Mutations in a minibinder against a LuxR C-terminal-related transcriptional regulator

The target is a LuxR C-terminal-related transcriptional regulator from Yersiniaceae, or possibly one domain of it. The site is a largely helical surface that combines the target's N-terminal region with its C-terminal helix and tail.

Target sequence: MAIVDPTYLYRERNQFPSLTDKEFHTFCTYCQCMNVKAVADFNNCSESSVWKHLRSCKQKLNVSNDLDLYFLFFQKKIPFDKLYPQLSRDEVLLLAAFSFYRTRSAIAKTLGIPYKEVYFALVRIKNLLGFENLESLRVNFMIMVTLLP

Starting binder, 63 residues in three helices: MEEIMKMIEEKVEEFKDPNELRFKIYMLEKFIKENKDELGNSENEIILQFLLAVLKKRLKKLQ

Predicted complex (target, then binder):
Amino acid sequence: MAIVDPTYLYRERNQFPSLTDKEFHTFCTYCQCMNVKAVADFNNCSESSVWKHLRSCKQKLNVSNDLDLYFLFFQKKIPFDKLYPQLSRDEVLLLAAFSFYRTRSAIAKTLGIPYKEVYFALVRIKNLLGFENLESLRVNFMIMVTLLP
Amino acid sequence: MEEIMKMIEEKVEEFKDPNELRFKIYMLEKFIKENKDELGNSENEIILQFLLAVLKKRLKKLQ
Repeated sequence: MAIVDPTYLYRERNQFPSLTDKEFHTFCTYCQCMNVKAVADFNNCSESSVWKHLRSCKQKLNVSNDLDLYFLFFQKKIPFDKLYPQLSRDEVLLLAAFSFYRTRSAIAKTLGIPYKEVYFALVRIKNLLGFENLESLRVNFMIMVTLLP
Repeated sequence: MEEIMKMIEEKVEEFKDPNELRFKIYMLEKFIKENKDELGNSENEIILQFLLAVLKKRLKKLQ
């Protein structure tokens, strides 16, 4: 029997008993980057394999989109309200989408919100958190996610 | 600026898994590359390059 590494990823294993080991590994890796191609490249597997595992994770965990997977992962690990106490769940998801997707169209499609509302919501979050511009907001989120244990 | 750099150094010292560090480095390099035009020669790029350097130093220590 292969010994699972007892590090960061293994600590959450018993919180997700319905997932296979491969599904859990893909789930944890994906939630730290939100990028299928990056997961595939890092794990030396096809993007199709990653999509298949993520689809299964969504079905088994009763969520419908990738950002709900992300939220579920970090909720179990570190309550996101400690990281961004000023923000609602939806605002953290918007910030995460902004950090992972390059266009407002992609953000709007992913979250199912009107395109014109994406910019105004991001500016509101930026101002609430005290950043001078949206790029600083994006970078700060990437730093914080990278520093999560 | 110095406060965030101190935080980065302190938080990165808590990482103990070389594979986790390799993944974080891969993702950060990819983020910097993909956002190069938006980052420019900004303070944001300086902070990200510092984070990358600290992660690489930590990985080397663990190998």

All structures and binding outcomes here are computational predictions, and none has been tested by experiment. Each candidate is built on and compared with the reference, the best design so far, which is initially the starting binder. Mutated residues always belong to the binder, and target residues are labelled as such.

Candidate 1. Binding under Phe31 to Val and Leu48 to Val is predicted to be impaired. In helix 2, position 31 keeps target Met142 but loses Arg138. In helix 3, position 48 keeps target Val139 but loses Ile143. Valine is probably too short to cover this largely hydrophobic helix face, although the two mutations cannot be separated. Neither is kept.

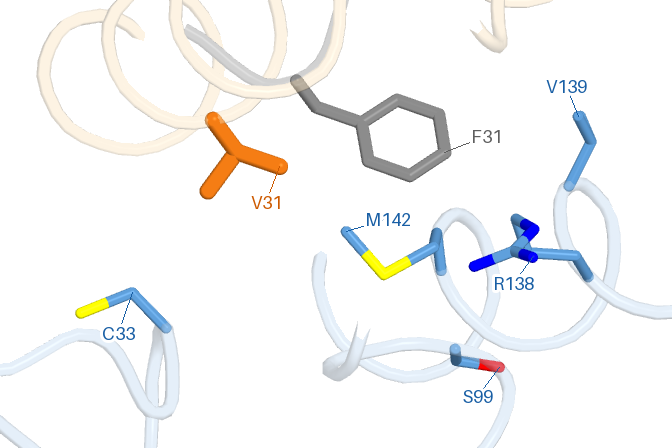
Phe31 to Val near target Arg138, Val139 and Met142, with the old side chain gray, the new one orange and target residues blue. Each close-up shows one of several predicted models, with close polar atoms joined by dashes; a bond that most other predictions lack is treated as absent in the text.

Candidate 2. The variant with Lys11 to Met and Glu20 to Gln is modelled as affinity-neutral. Met11, in helix 1, rests against target Leu147 as the lysine does. Gln20, in helix 2, leaves target Tyr8 and only grazes Leu148 and Pro149. The reference stands.

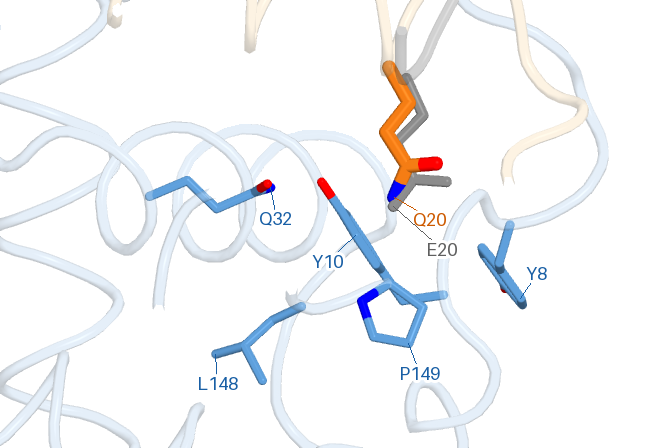
Glu20 to Gln near target Tyr8, Leu148 and Pro149.

Candidate 3. With Lys11 to Met and Met27 to Phe, predicted affinity is neither gained nor lost. Met11 again meets target Leu147. In helix 2, Phe27 retains target Cys33 and trades Ala38 for Gln32 and Phe42, so the ring seems to redistribute packing without improving it. Neither mutation is kept.

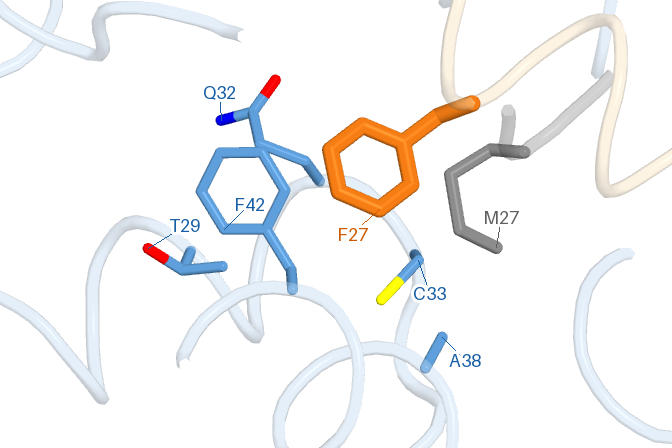
Met27 to Phe near target Gln32, Cys33, Ala38 and Phe42.

Candidate 4. Binding under Glu20 to Gln and Phe23 to Met is predicted to improve. Gln20 exchanges packing against target Tyr8 for a hydrogen bond to the Pro149 backbone. Met23, one helical turn along, keeps the phenylalanine's contacts with target Thr29, Gln32 and Phe42 and adds Tyr8. Since Gln20 brings no gain in candidate 2, the flexible methionine may fit better than a ring, or the two may cooperate. This becomes the reference.

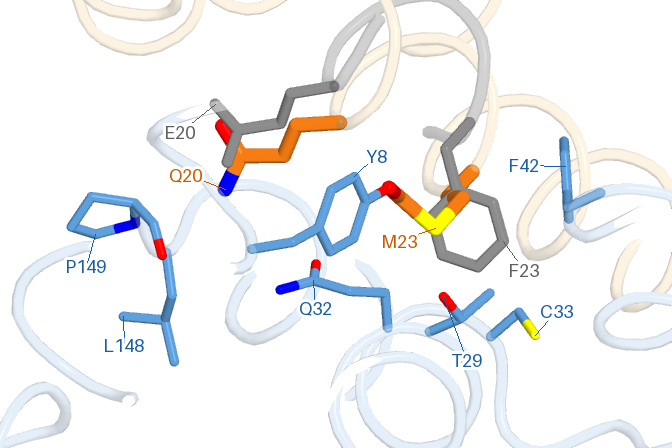
Phe23 to Met and Glu20 to Gln near target Tyr8, Thr29, Gln32, Phe42 and Pro149.

Candidate 5. Combining Lys11 to Met with Asn35 to Tyr is computed to be affinity-neutral. Position 11 stays on target Leu147. In helix 2, Asn35 hydrogen-bonds to target Arg138, whereas Tyr35 lies against Arg102 and Arg138 and bonds to the Tyr101 backbone. The exchange appears even, and the reference is unchanged.

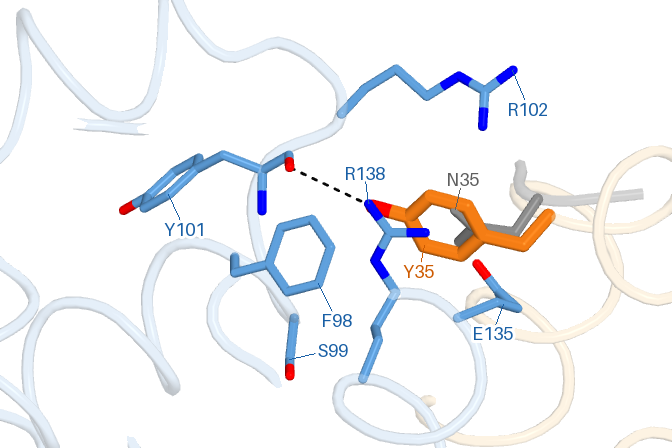
Asn35 to Tyr near target Tyr101, Arg102 and Arg138.

Candidate 6. After Phe15 to Leu and Asn44 to Lys, expected affinity stays about level. In the loop following helix 1, Leu15 keeps target Pro149 but loses Leu147 and Leu148. In helix 3, Lys44 retains the hydrogen bond to target Ser136 and the Val139 contact, and adds packing against Glu135 and Ser136. Loss and gain may cancel, and neither mutation is kept.

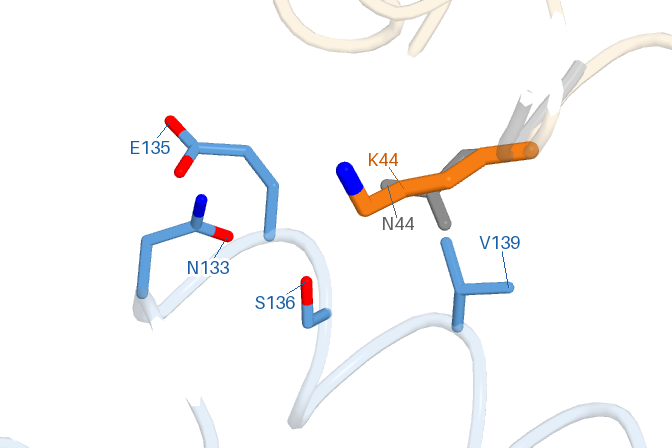
Asn44 to Lys near target Glu135, Ser136 and Val139.

Candidate 7. Binding under Ile8 to Trp and Tyr26 to His is predicted to be preserved. In helix 1, Ile8 scarcely reaches target Leu147, while the larger Trp8 contacts both Ile143 and Leu147. In helix 2, His26 keeps target Ala38 and swaps Asn35 for Phe42. The added hydrophobic contact yields no net benefit, and the reference stands.

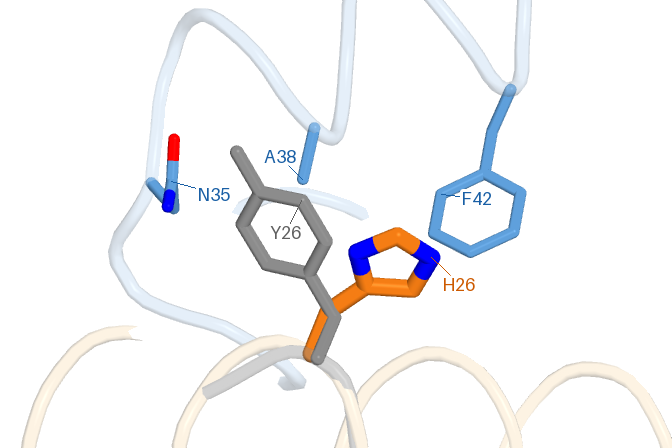
Tyr26 to His near target Asn35, Ala38 and Phe42.

Candidate 8. The variant with Lys24 to Met and Tyr26 to Phe is modelled as affinity-reducing. In helix 2, Met24 still touches target Thr146 but cannot make the lysine's hydrogen bonds to the Thr146 and Leu148 backbone. The bond from binder Gln20 to target Pro149 also disappears. Phe26 keeps target Ala38 and trades Asn35 for Asp41 and Phe42. Lost polar anchoring of the target's tail is the likelier cause, and both mutations are dropped.

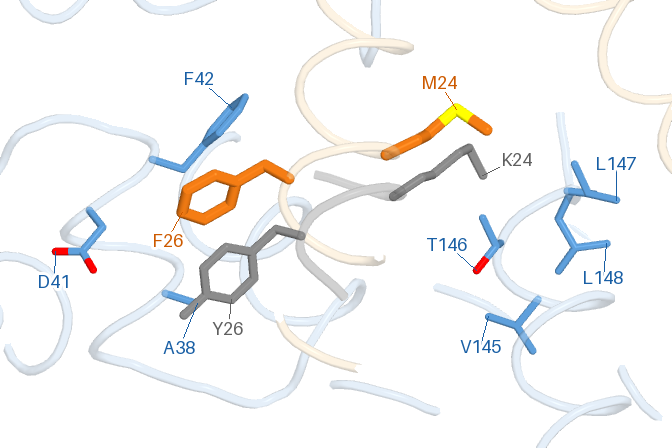
Tyr26 to Phe and Lys24 to Met near target Ala38, Phe42, Thr146 and Leu148.

Candidate 9. As a result of Met23 to Phe and Met27 to Arg, predicted affinity is essentially unchanged. Phe23 loses target Tyr8. Arg27 keeps target Cys33 and gives up Phe100 and Met142, but hydrogen-bonds to the Gln32 backbone, which may offset the lost packing. The reference stands.

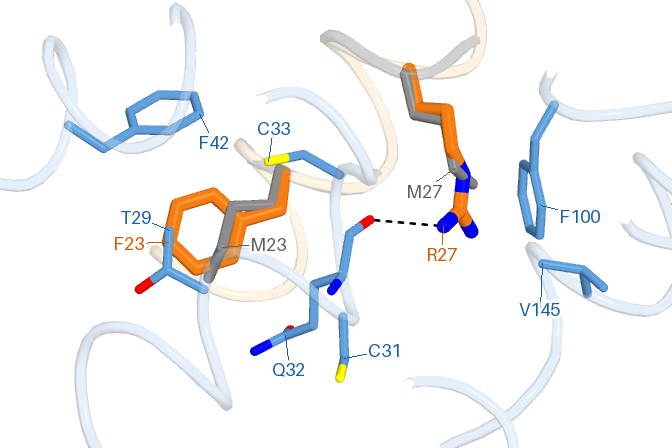
Met27 to Arg and Met23 to Phe near target Gln32, Cys33, Phe42 and Phe100.

Candidate 10. Binding under Glu34 to Asp and Asn35 to Phe is computed to improve. In helix 2, Asp34 contacts target Arg102 as the glutamate does. Phe35 replaces a hydrogen bond to target Arg138 with packing against Arg102 and Arg138, and binder Gln20 shifts from target Pro149 to Tyr8. Aromatic rings pair well with arginines, but Tyr35 makes similar contacts without a gain in candidate 5, so the ring alone cannot be credited. This becomes the reference.

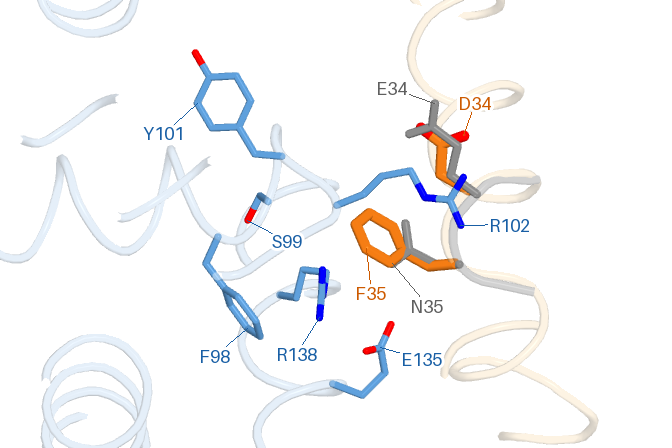
Asn35 to Phe and Glu34 to Asp near target Arg102 and Arg138.

Candidate 11. The variant with Phe15 to Tyr and Lys30 to Arg is predicted to be affinity-neutral. Tyr15 hydrogen-bonds to the backbone of target Leu147 and Leu148 but no longer packs against Leu148. In helix 2, Arg30 trades contact with target Asn35 for a bond to the Met34 backbone. The new bonds may only repay the cost of displacing water. Neither mutation is kept.

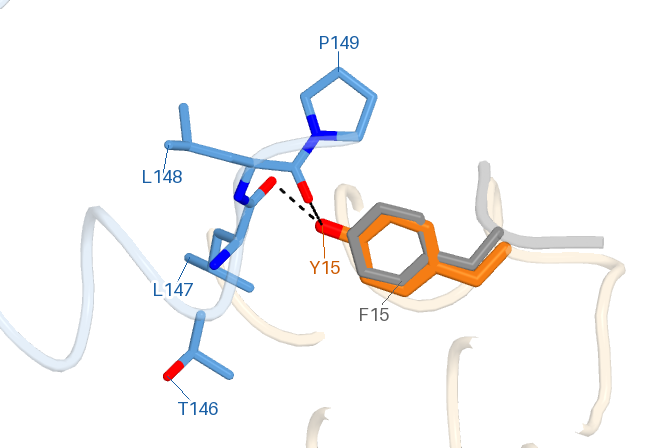
Phe15 to Tyr near target Leu147 and Leu148.

Candidate 12. With Met23 to Phe and Tyr26 to His, predicted affinity falls. Phe23 touches the same target residues as the methionine: Thr29, Gln32 and Phe42. His26 keeps target Phe42 but loses Cys33 and Ala38. Since His26 is tolerated beside Met23 in candidate 7, the fault may lie with Phe23 or with the pairing. The reference stands.

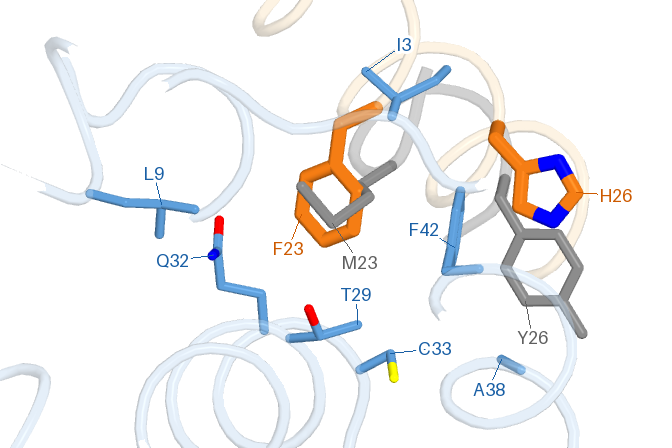
Met23 to Phe and Tyr26 to His near target Thr29, Gln32, Cys33, Ala38 and Phe42.

Candidate 13. Binding under Asp34 to Phe and Leu39 to Phe is expected to be preserved. Phe34 stays against target Arg102, suggesting that an acid is not essential here. At the end of helix 2, position 39 moves from target Glu135 to Val139, while binder Glu38 gains a salt bridge to target Arg138. Neither mutation is kept.

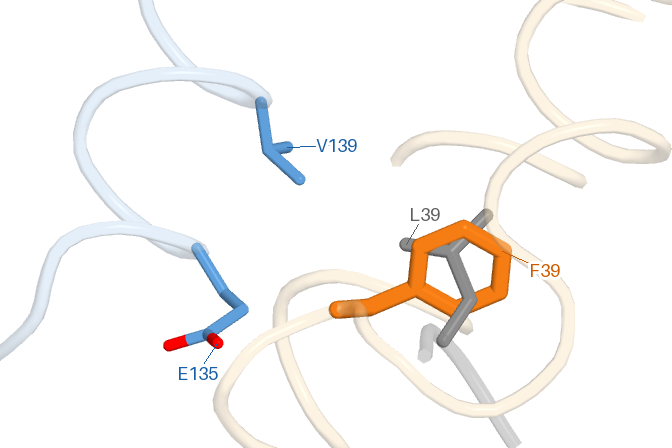
Leu39 to Phe near target Glu135 and Val139.

Candidate 14. Pairing Met23 to Phe with Phe35 to Ile is modelled as affinity-reducing. Phe23 adds target Cys33 to the methionine's contacts. Ile35 only brushes target Arg102 and Arg138, probably because a short branched side chain cannot span them as a ring does. Either mutation could contribute, and both are dropped.

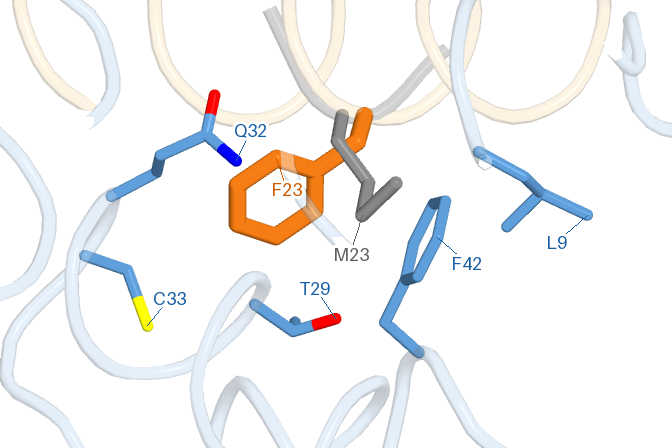
Met23 to Phe near target Thr29, Gln32, Cys33 and Phe42.

Candidate 15. As a result of Met23 to Phe and Lys57 to Ser, predicted affinity declines. Position 57, in helix 3, has no lasting target contact with either side chain. Phe23 again adds target Cys33, while binder Phe31 loses target Val139. This points to a poorer fit of the ring at 23, although serine could also weaken the helix. The reference stands.

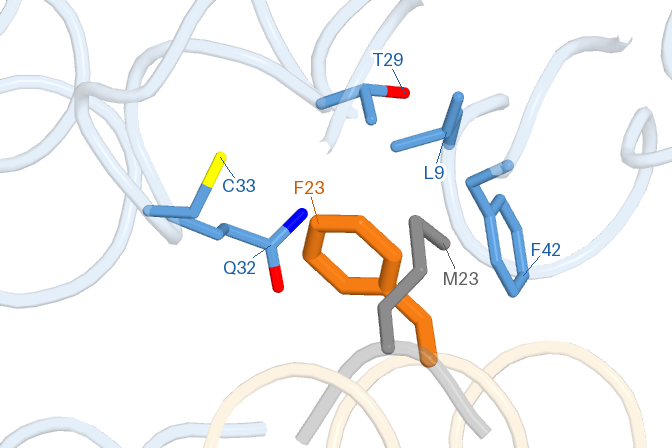
Met23 to Phe near target Leu9, Gln32, Cys33 and Phe42.

Candidate 16. Binding under Asn19 to Ile and Tyr26 to His is predicted to improve. At the start of helix 2, Asn19 has no stable target contact, whereas Ile19 packs against target Ile3, Val4 and Phe42. His26 keeps only target Ala38, losing Cys33 and Phe42. Neither earlier His26 candidate shows a gain, so the new hydrophobic contact at 19 is the probable source. This becomes the reference.

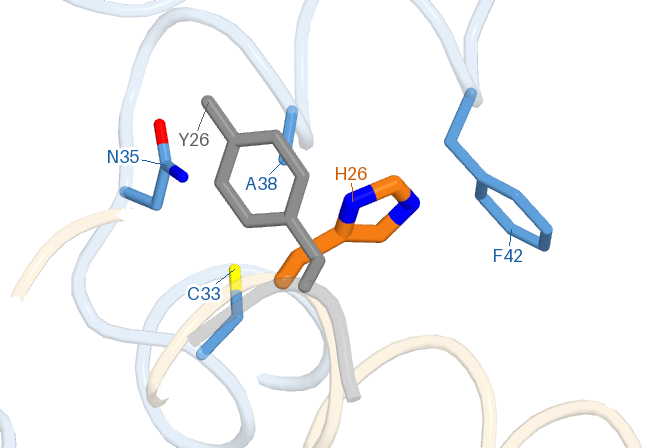
Tyr26 to His near target Cys33, Ala38 and Phe42.

Candidate 17. The variant with Met27 to Leu and Leu51 to Tyr is computed to be affinity-reducing. Leu27 keeps target Cys33, Phe100 and Met142 but loses Val145 and Thr146. In helix 3, Tyr51 retains target Ile143 and Thr146 and adds Leu147, with hydrogen bonds to Thr146 and the Leu147 backbone. Binder Ile19 loses target Phe42. The lost packing may outweigh the new bonds, or the tyrosine may crowd the interface. Neither mutation is kept.

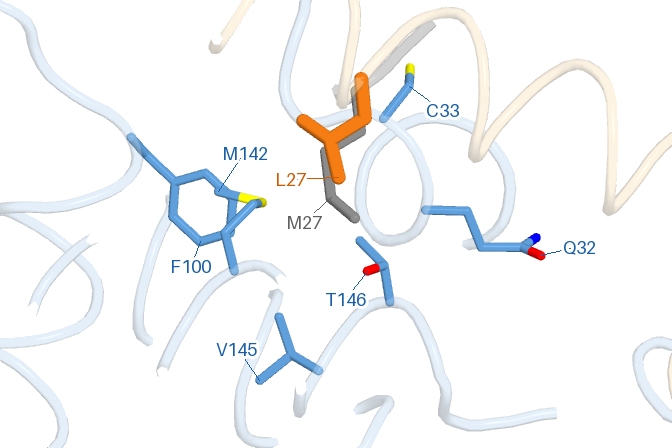
Met27 to Leu near target Cys33, Phe100, Met142, Val145 and Thr146.

The best design overall is candidate 16, which carries Ile19, Gln20, Met23, His26, Asp34 and Phe35. Its interface is confidently modelled, and its predicted binding is far better than that of the starting binder.

Final sequence: MEEIMKMIEEKVEEFKDPIQLRMKIHMLEKFIKDFKDELGNSENEIILQFLLAVLKKRLKKLQ

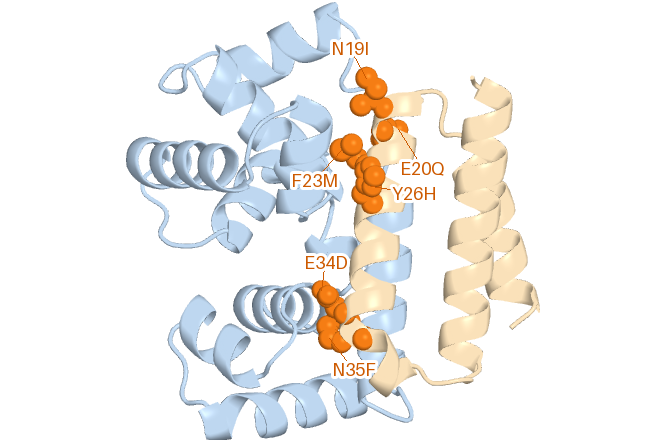
The final complex, with the target pale blue, the binder pale orange and side chains that differ from the start as orange spheres.

The predictions favor a hydrophobic stripe along binder helix 2, bearing in mind that every mutation is assessed as one of a pair. Ile19 covers target Ile3, Val4 and Phe42, and flexible Met23 lies against target Gln32, Cys33 and Phe42. Met27 bridges target Cys33, Phe100 and the C-terminal helix, although candidates with Phe or Arg here hold level. Large hydrophobic residues at binder 31, 48 and 51 cover target Val139, Met142, Ile143 and Thr146. Phe35, alongside Asp34, suits target Arg102 and Arg138. Among polar contacts, the models favor a donor at binder 24 for the backbone of the target's tail, with Gln20 bonding nearby and Asn44 bonding to target Ser136.

Binder positions 11, 15, 26, 30 and 34 appear more permissive. The predictions argue against Val at 31 and 48 together, loss of the donor at 24, Leu27 combined with Tyr51 and, in most pairings, a return to Phe at 23, including with Ile35. Extra bulk or hydrogen bonds do not reliably improve predicted binding, particularly when they come at the cost of existing packing.